A protein surface that mixes small and aliphatic side chains with charged ones poses a double problem: a binder has to cover the nonpolar groups without leaving their polar neighbours buried and unpartnered. A largely helical face of a RidA/YER057c/UK114 family protein posed this problem for a series of nanobody variants. All structures and effects on binding came from a predictive model, and none was measured experimentally.

Target sequence: MNIQRMQTNDRLSGAVSFGELVFLSGQVPTNRSLDVAGQTIEVLAKIDSLLAEAGSDRNRLLSAQIWLKNIEQDFAAMNQEWINWLPQDCAPARATVEARLASGDVLVEIMVIAARAS

Starting nanobody: EVQLVESGGGLVQPGGSLTLSCAASGFTSIPLLMAWYRQAPGKKRELVAYITSSGYTNYMKSVKGRFTISRDNAKNSVYLQMNSLRAEDTAVYYCAALAFGIAYYYWGQGTLVTVSS

Predicted starting complex, target first:
Amino acid sequence: MNIQRMQTNDRLSGAVSFGELVFLSGQVPTNRSLDVAGQTIEVLAKIDSLLAEAGSDRNRLLSAQIWLKNIEQDFAAMNQEWINWLPQDCAPARATVEARLASGDVLVEIMVIAARAS
Amino acid sequence: EVQLVESGGGLVQPGGSLTLSCAASGFTSIPLLMAWYRQAPGKKRELVAYITSSGYTNYMKSVKGRFTISRDNAKNSVYLQMNSLRAEDTAVYYCAALAFGIAYYYWGQGTLVTVSS
Repeated sequence: MNIQRMQTNDRLSGAVSFGELVFLSGQVPTNRSLDVAGQTIEVLAKIDSLLAEAGSDRNRLLSAQIWLKNIEQDFAAMNQEWINWLPQDCAPARATVEARLASGDVLVEIMVIAARAS
Repeated sequence: EVQLVESGGGLVQPGGSLTLSCAASGFTSIPLLMAWYRQAPGKKRELVAYITSSGYTNYMKSVKGRFTISRDNAKNSVYLQMNSLRAEDTAVYYCAALAFGIAYYYWGQGTLVTVSS
């Protein structure tokens, strides 16, 4: 099985495929003036773009890790946008926890594993 | 091609009202997020309000209670109802949209709102 890397820099790859598995790096929002609902939407749009580049899509999620800066405050709003984004019957295995994120204005980070379509 | 076309700007007196409209076309699906930004002369463009495809809304502090964002998915349009307008609301207002599968925003051309006696 070959390892393929996409959107690679000196520190990380945006996506890594190995056989039928695709691993995405943790995605963070670009527009950090948004509250957690808006930040979640941007993160999910980035995930869509990377999945498509890697030959996958949101119907093929296997696993998701979600980190929230303020889980008590932000869980419901993040979760509403996550549920709205998911296709019917395609929810991955998911963990959601609180963490101090790399920048103070980042409210959410999401990392997924998916199955390749081909 | 994707287009966002704003309308409804104009001159209004302090305390007045305007409704801004943004018609979206060329998207293959409804946008995940639609927003209004504004830019006053000599200032940075700032977020005014946004609405998600799930109907979640958020507003900047200075406009809460005065402005209302809404969307009509059947018409692919987003609206900004602006009430109790003040001189500091004078700006060019821009519609912005974040589409499915795209990690950057589309922008409209802007519509001028002037609040003056």

Numbering runs sequentially along each chain and follows no antibody scheme. The starting nanobody, which the model could not place confidently on the target, served as the first working design.

The first candidate changed L to V at position 32, in CDR1, and ranked about the same. The shorter valine lay against target I41, but the leucine had no reliable placement for comparison. The change was not kept.

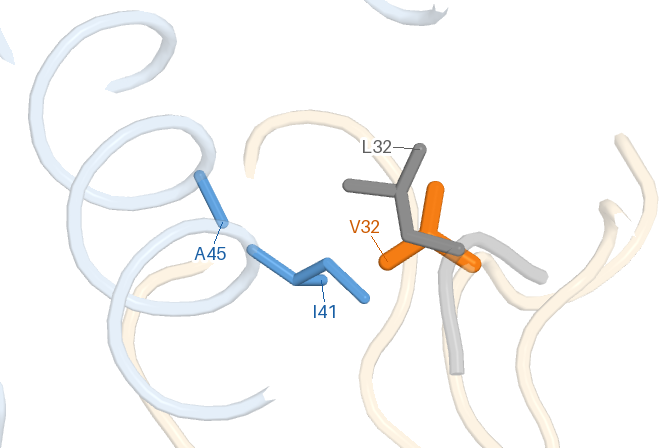
L to V at position 32 is shown near target I41 and A45, with the old side chain gray, the new one orange and target residues blue. Each close-up shows one of several predicted models, with close polar atoms joined by dashes; some don't hold up in repeat predictions, and the text doesn't count them.

Changing G to L at position 101, in CDR3, was predicted to be damaging. Neither version had a dependable pose, so contacts could not explain the loss.

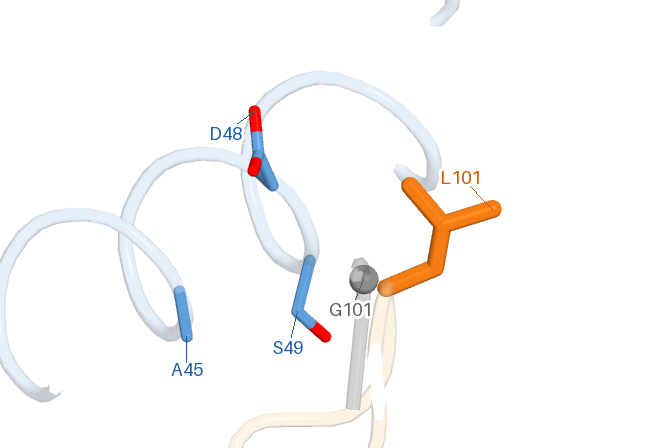
G to L at position 101 is shown with target A45, D48 and S49.

G to S at position 101 ranked worse, again without a settled pose. Since both a bulky and a small replacement fared poorly, the loop may have needed glycine's backbone freedom.

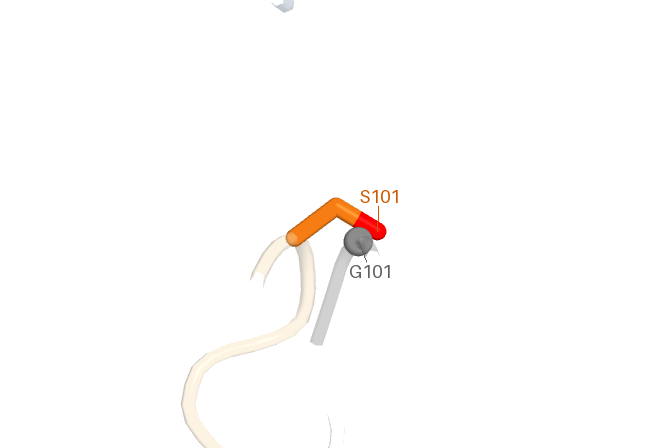
G to S at position 101 is shown with the old binder laid onto the new pose.

A candidate combining Y to V at position 56, in CDR2, with L to E at position 98, in CDR3, was less likely to bind, by the model. It removed a ring and added a charge, but its placement was uncertain and neither change could be singled out.

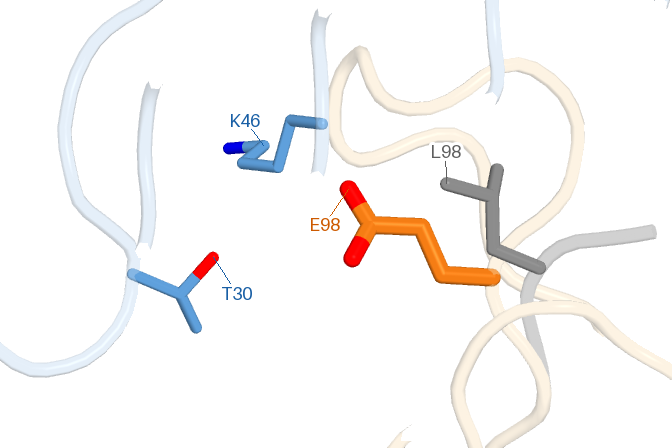
L to E at position 98 is shown near target T30 and K46, with the old binder laid onto the new pose.

Y to T at position 50, in CDR2, ranked worse. Threonine kept a hydroxyl but lacked the ring's area and reach, and there were no trustworthy contacts to show what mattered.

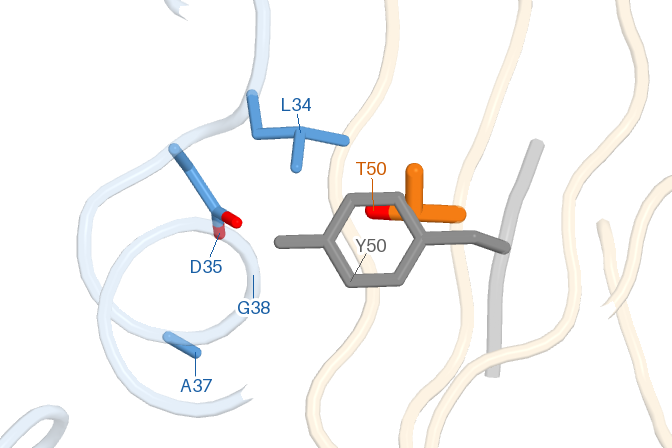
Y to T at position 50 is shown with target L34, D35, A37 and G38.

With T to S at position 52, in CDR2, the nanobody ranked far better, and this candidate became the working design. It now took a confident pose, although S52 only grazed target I41 and E81. Removing threonine's methyl group may have relieved crowding or let the loop settle, since such light contact hardly accounted for the gain.

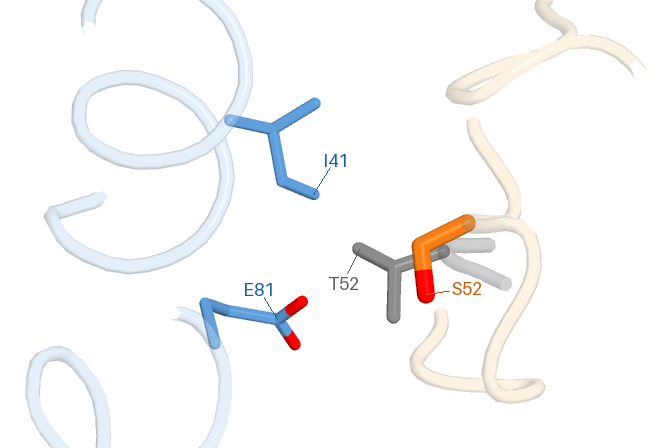
T to S at position 52 is shown with target I41 and E81.

L to M at position 33, in CDR1, was predicted to be advantageous and was carried forward. Leucine had rested on target I41, whereas methionine covered G38 as well. Its flexible, unbranched chain plausibly fitted the space that glycine left on the helix. Binder S53 and S54 also gained hydrogen bonds to target N84 and E81, respectively.

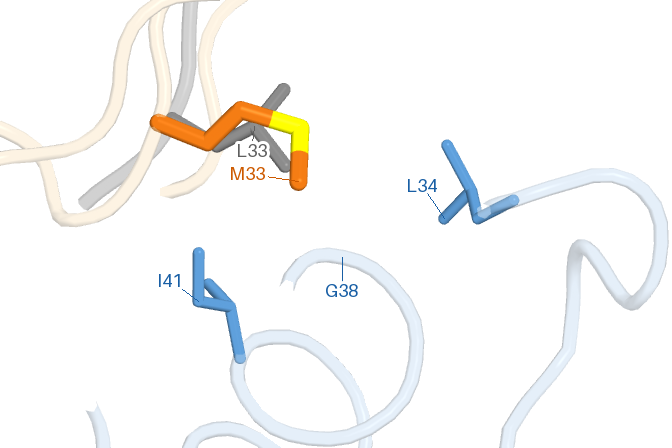
L to M at position 33 is shown with target L34, G38 and I41.

The next candidate paired L to V at position 32 with F to Y at position 100, in CDR3, and ranked better, so both entered the working design. Residue 32 shifted from target A45 to I41. Where phenylalanine had leaned on target R58, tyrosine lay against L44, A45 and W85, a nonpolar patch suited to a ring.

This packing apparently outweighed the loss of the two recently gained hydrogen bonds and of binder S54's packing against target N84. The valine had been neutral alone, but in a different background, so the credit stayed with the pair.

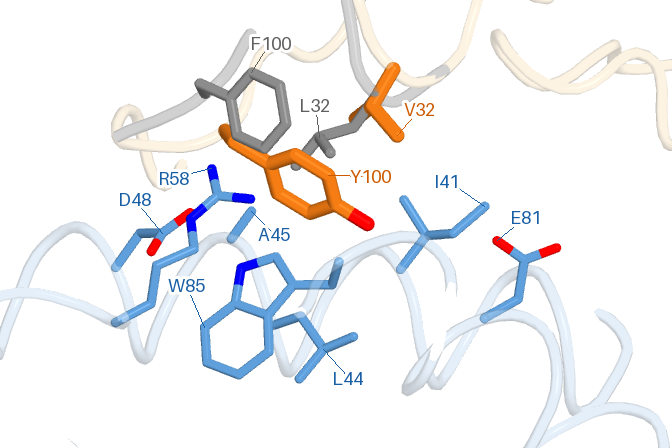
F to Y at position 100 and L to V at position 32 are shown with target I41, L44, A45, R58 and W85.

S to N at position 54, in CDR2, was predicted to be severely damaging. In the working design, serine formed a hydrogen bond to target N84, whereas asparagine merely brushed E81 and N84, suggesting that the longer amide missed the required geometry. New contacts from binder L47 to target L34 and from binder Y100 to target R58 did not compensate.

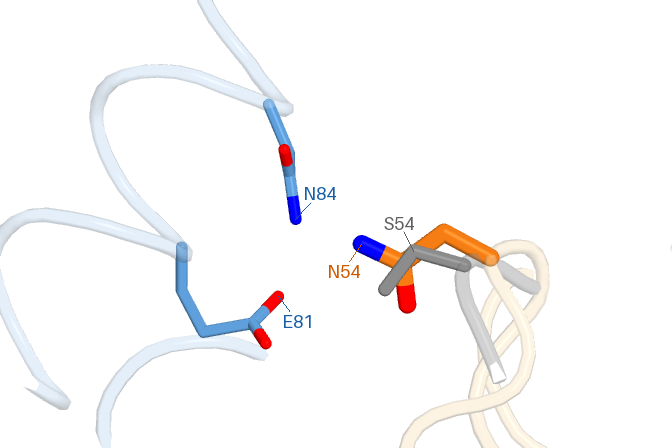
S to N at position 54 is shown with target E81 and N84.

Combining S to N at position 54 with I to M at position 102, in CDR3, made the nanobody far less likely to bind, by the model. Asparagine met target N84 without the hydrogen bond, and methionine skimmed A45 and S49, much as isoleucine had skimmed A45. Binder Y100 left its nonpolar patch to lie against target R58 and hydrogen-bond to it. Because the asparagine had been so damaging alone, methionine's share was unclear.

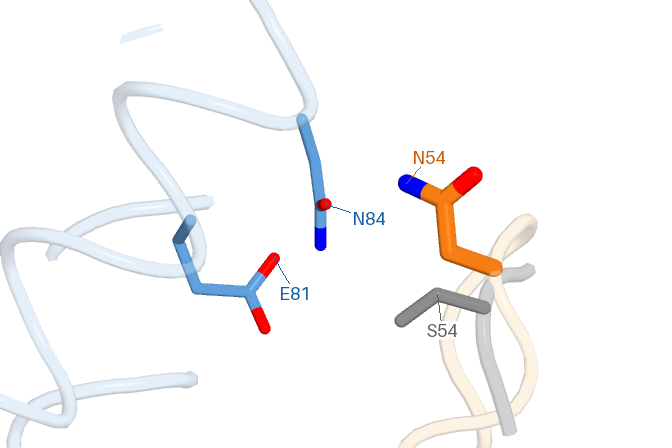
S to N at position 54 in the paired candidate is shown with target E81 and N84.

Y to H at position 50 ranked far worse. Tyrosine had covered target L34, D35 and G38 while hydrogen-bonding to D35 and the G38 backbone. With histidine, the model no longer placed the nanobody reliably, perhaps because the smaller ring could not reach those partners.

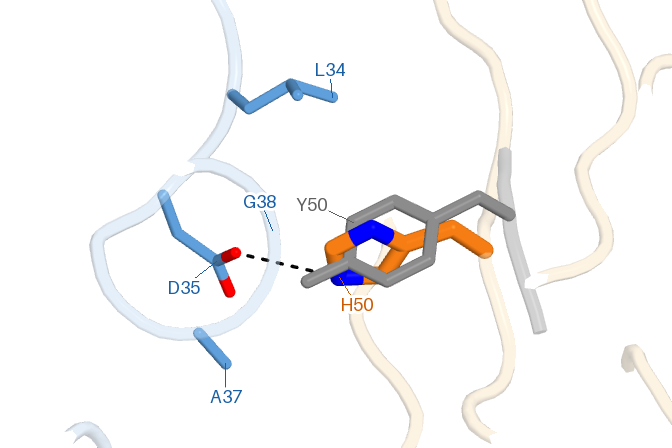
Y to H at position 50 is shown with target L34, D35, A37 and G38.

Y to L at position 50, together with G to A at position 101, was predicted to be highly damaging, and the pose became uncertain. Leucine's side chain could not supply tyrosine's hydrogen bonds, while alanine added a methyl where glycine had lightly touched target A45, D48 and S49. Either change could have contributed.

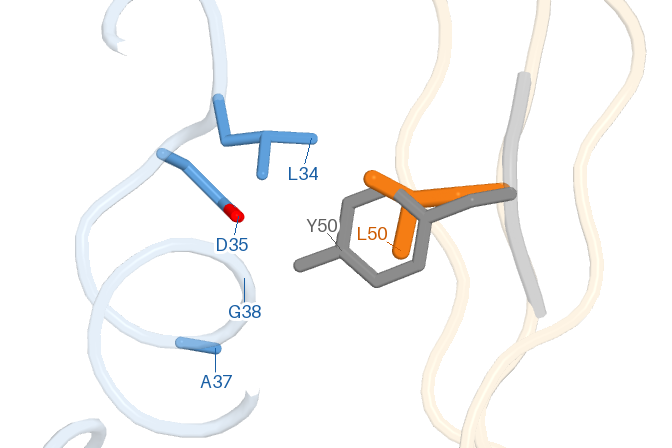
Y to L at position 50 is shown near target L34, D35, A37 and G38, with the variant laid onto the earlier pose.

The candidate with Y to H at position 100 was much less likely to bind, by the model. Histidine gave up target L44, A45 and W85 for packing and a hydrogen bond with R58, and binder L47 met target L34. The smaller, more polar ring seemed a poor match for the nonpolar patch.

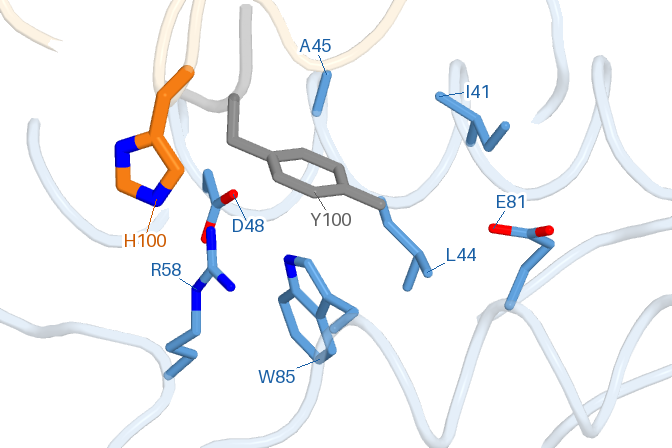
Y to H at position 100 is shown with target L44, A45, R58 and W85.

I to D at position 102 ranked far worse. Both side chains made only glancing contact with target A45, but binder Y100 again moved from L44, A45 and W85 to R58. Position 102 may therefore have acted indirectly, by shaping the loop that presented the tyrosine.

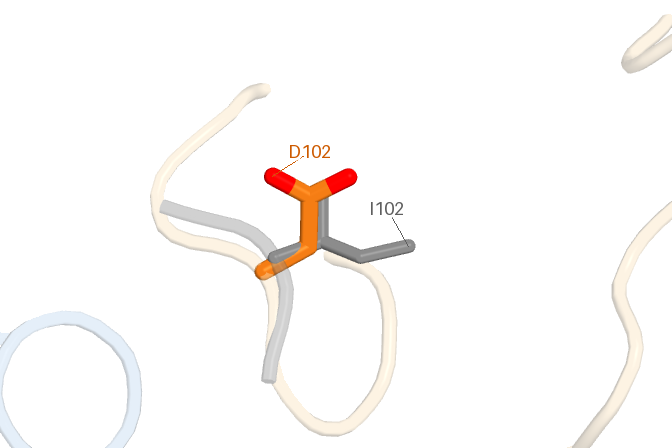
I to D at position 102 is shown with no target residue close enough to draw.

Changing Y to L at position 100 was predicted to be strongly damaging. Leucine lost the contacts with target L44, A45 and W85 and scarcely reached D48 and R58, although binder L47 gained contact with target L34. Hydrophobicity alone appeared insufficient without the ring's length and shape.

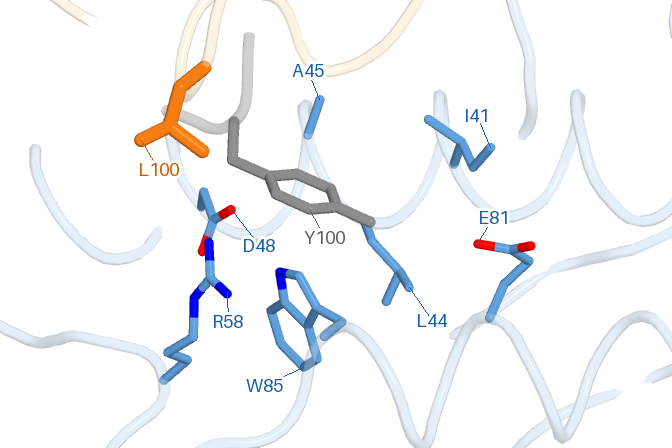
Y to L at position 100 is shown with target L44, A45, D48, R58 and W85.

With Y to R at position 56, the nanobody was less likely to bind, by the model. Tyrosine had packed against target D35 and A37 and hydrogen-bonded to D35. Arginine kept A37 and formed a salt bridge with E81, while binder L47 met target L34. These gains apparently did not repay the loss at D35.

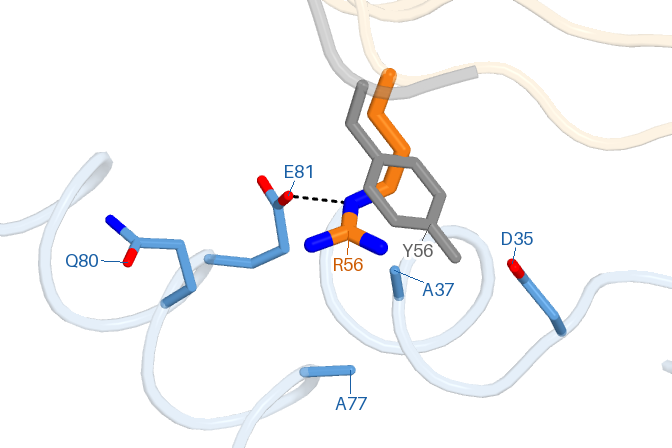
Y to R at position 56 is shown with target D35, A37 and E81.

Y to T at position 100 ranked worse. Threonine only brushed target R58 and was probably too short to cover L44, A45 and W85. The contacts did not explain why it cost less than histidine or leucine.

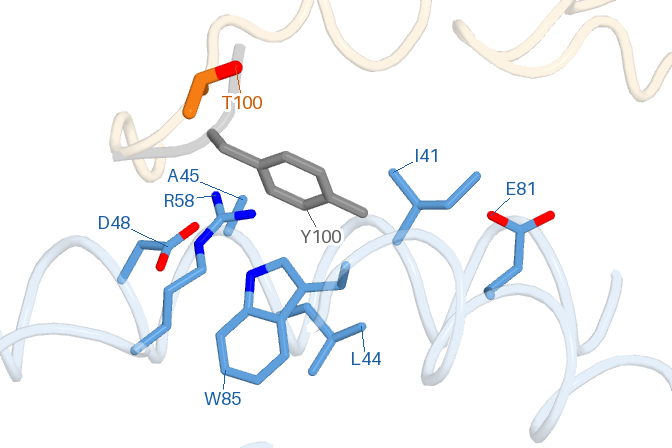
Y to T at position 100 is shown with target L44, A45, R58 and W85.

The best design overall carried V32, M33, S52 and Y100. It ranked far better than the start and had a confidently predicted interface.

Its sequence: EVQLVESGGGLVQPGGSLTLSCAASGFTSIPVMMAWYRQAPGKKRELVAYISSSGYTNYMKSVKGRFTISRDNAKNSVYLQMNSLRAEDTAVYYCAALAYGIAYYYWGQGTLVTVSS

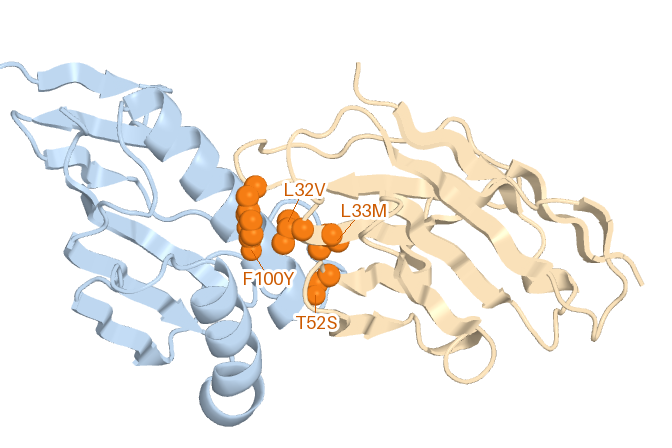
The whole complex is shown with the target pale blue, the binder pale orange and the side chains that differ from the start as orange spheres.

The predictions favored a binder that covered the target helix with well-fitted nonpolar groups: V32 and M33 on target I41, M33 also over G38, and a long aromatic side chain, Y100, on L44, A45 and W85. Beside these, binder Y50, Y56 and N58 combined packing with hydrogen bonds to target D35, and the small hydroxyl side chain of S54 reached target N84. Other modelled contacts, never tested singly, joined binder Y37 to target N31, L98 to E42 and A45, A103 to K46, and Y105 to E42.

The model also preferred serine at position 52, glycine at 101 and isoleucine at 102, although they hardly touched the target. It disfavored replacing the tyrosines at 50, 56 and 100, lengthening the serine at 54, placing an acid at 102, and trading established contacts for polar ones with target R58 or E81.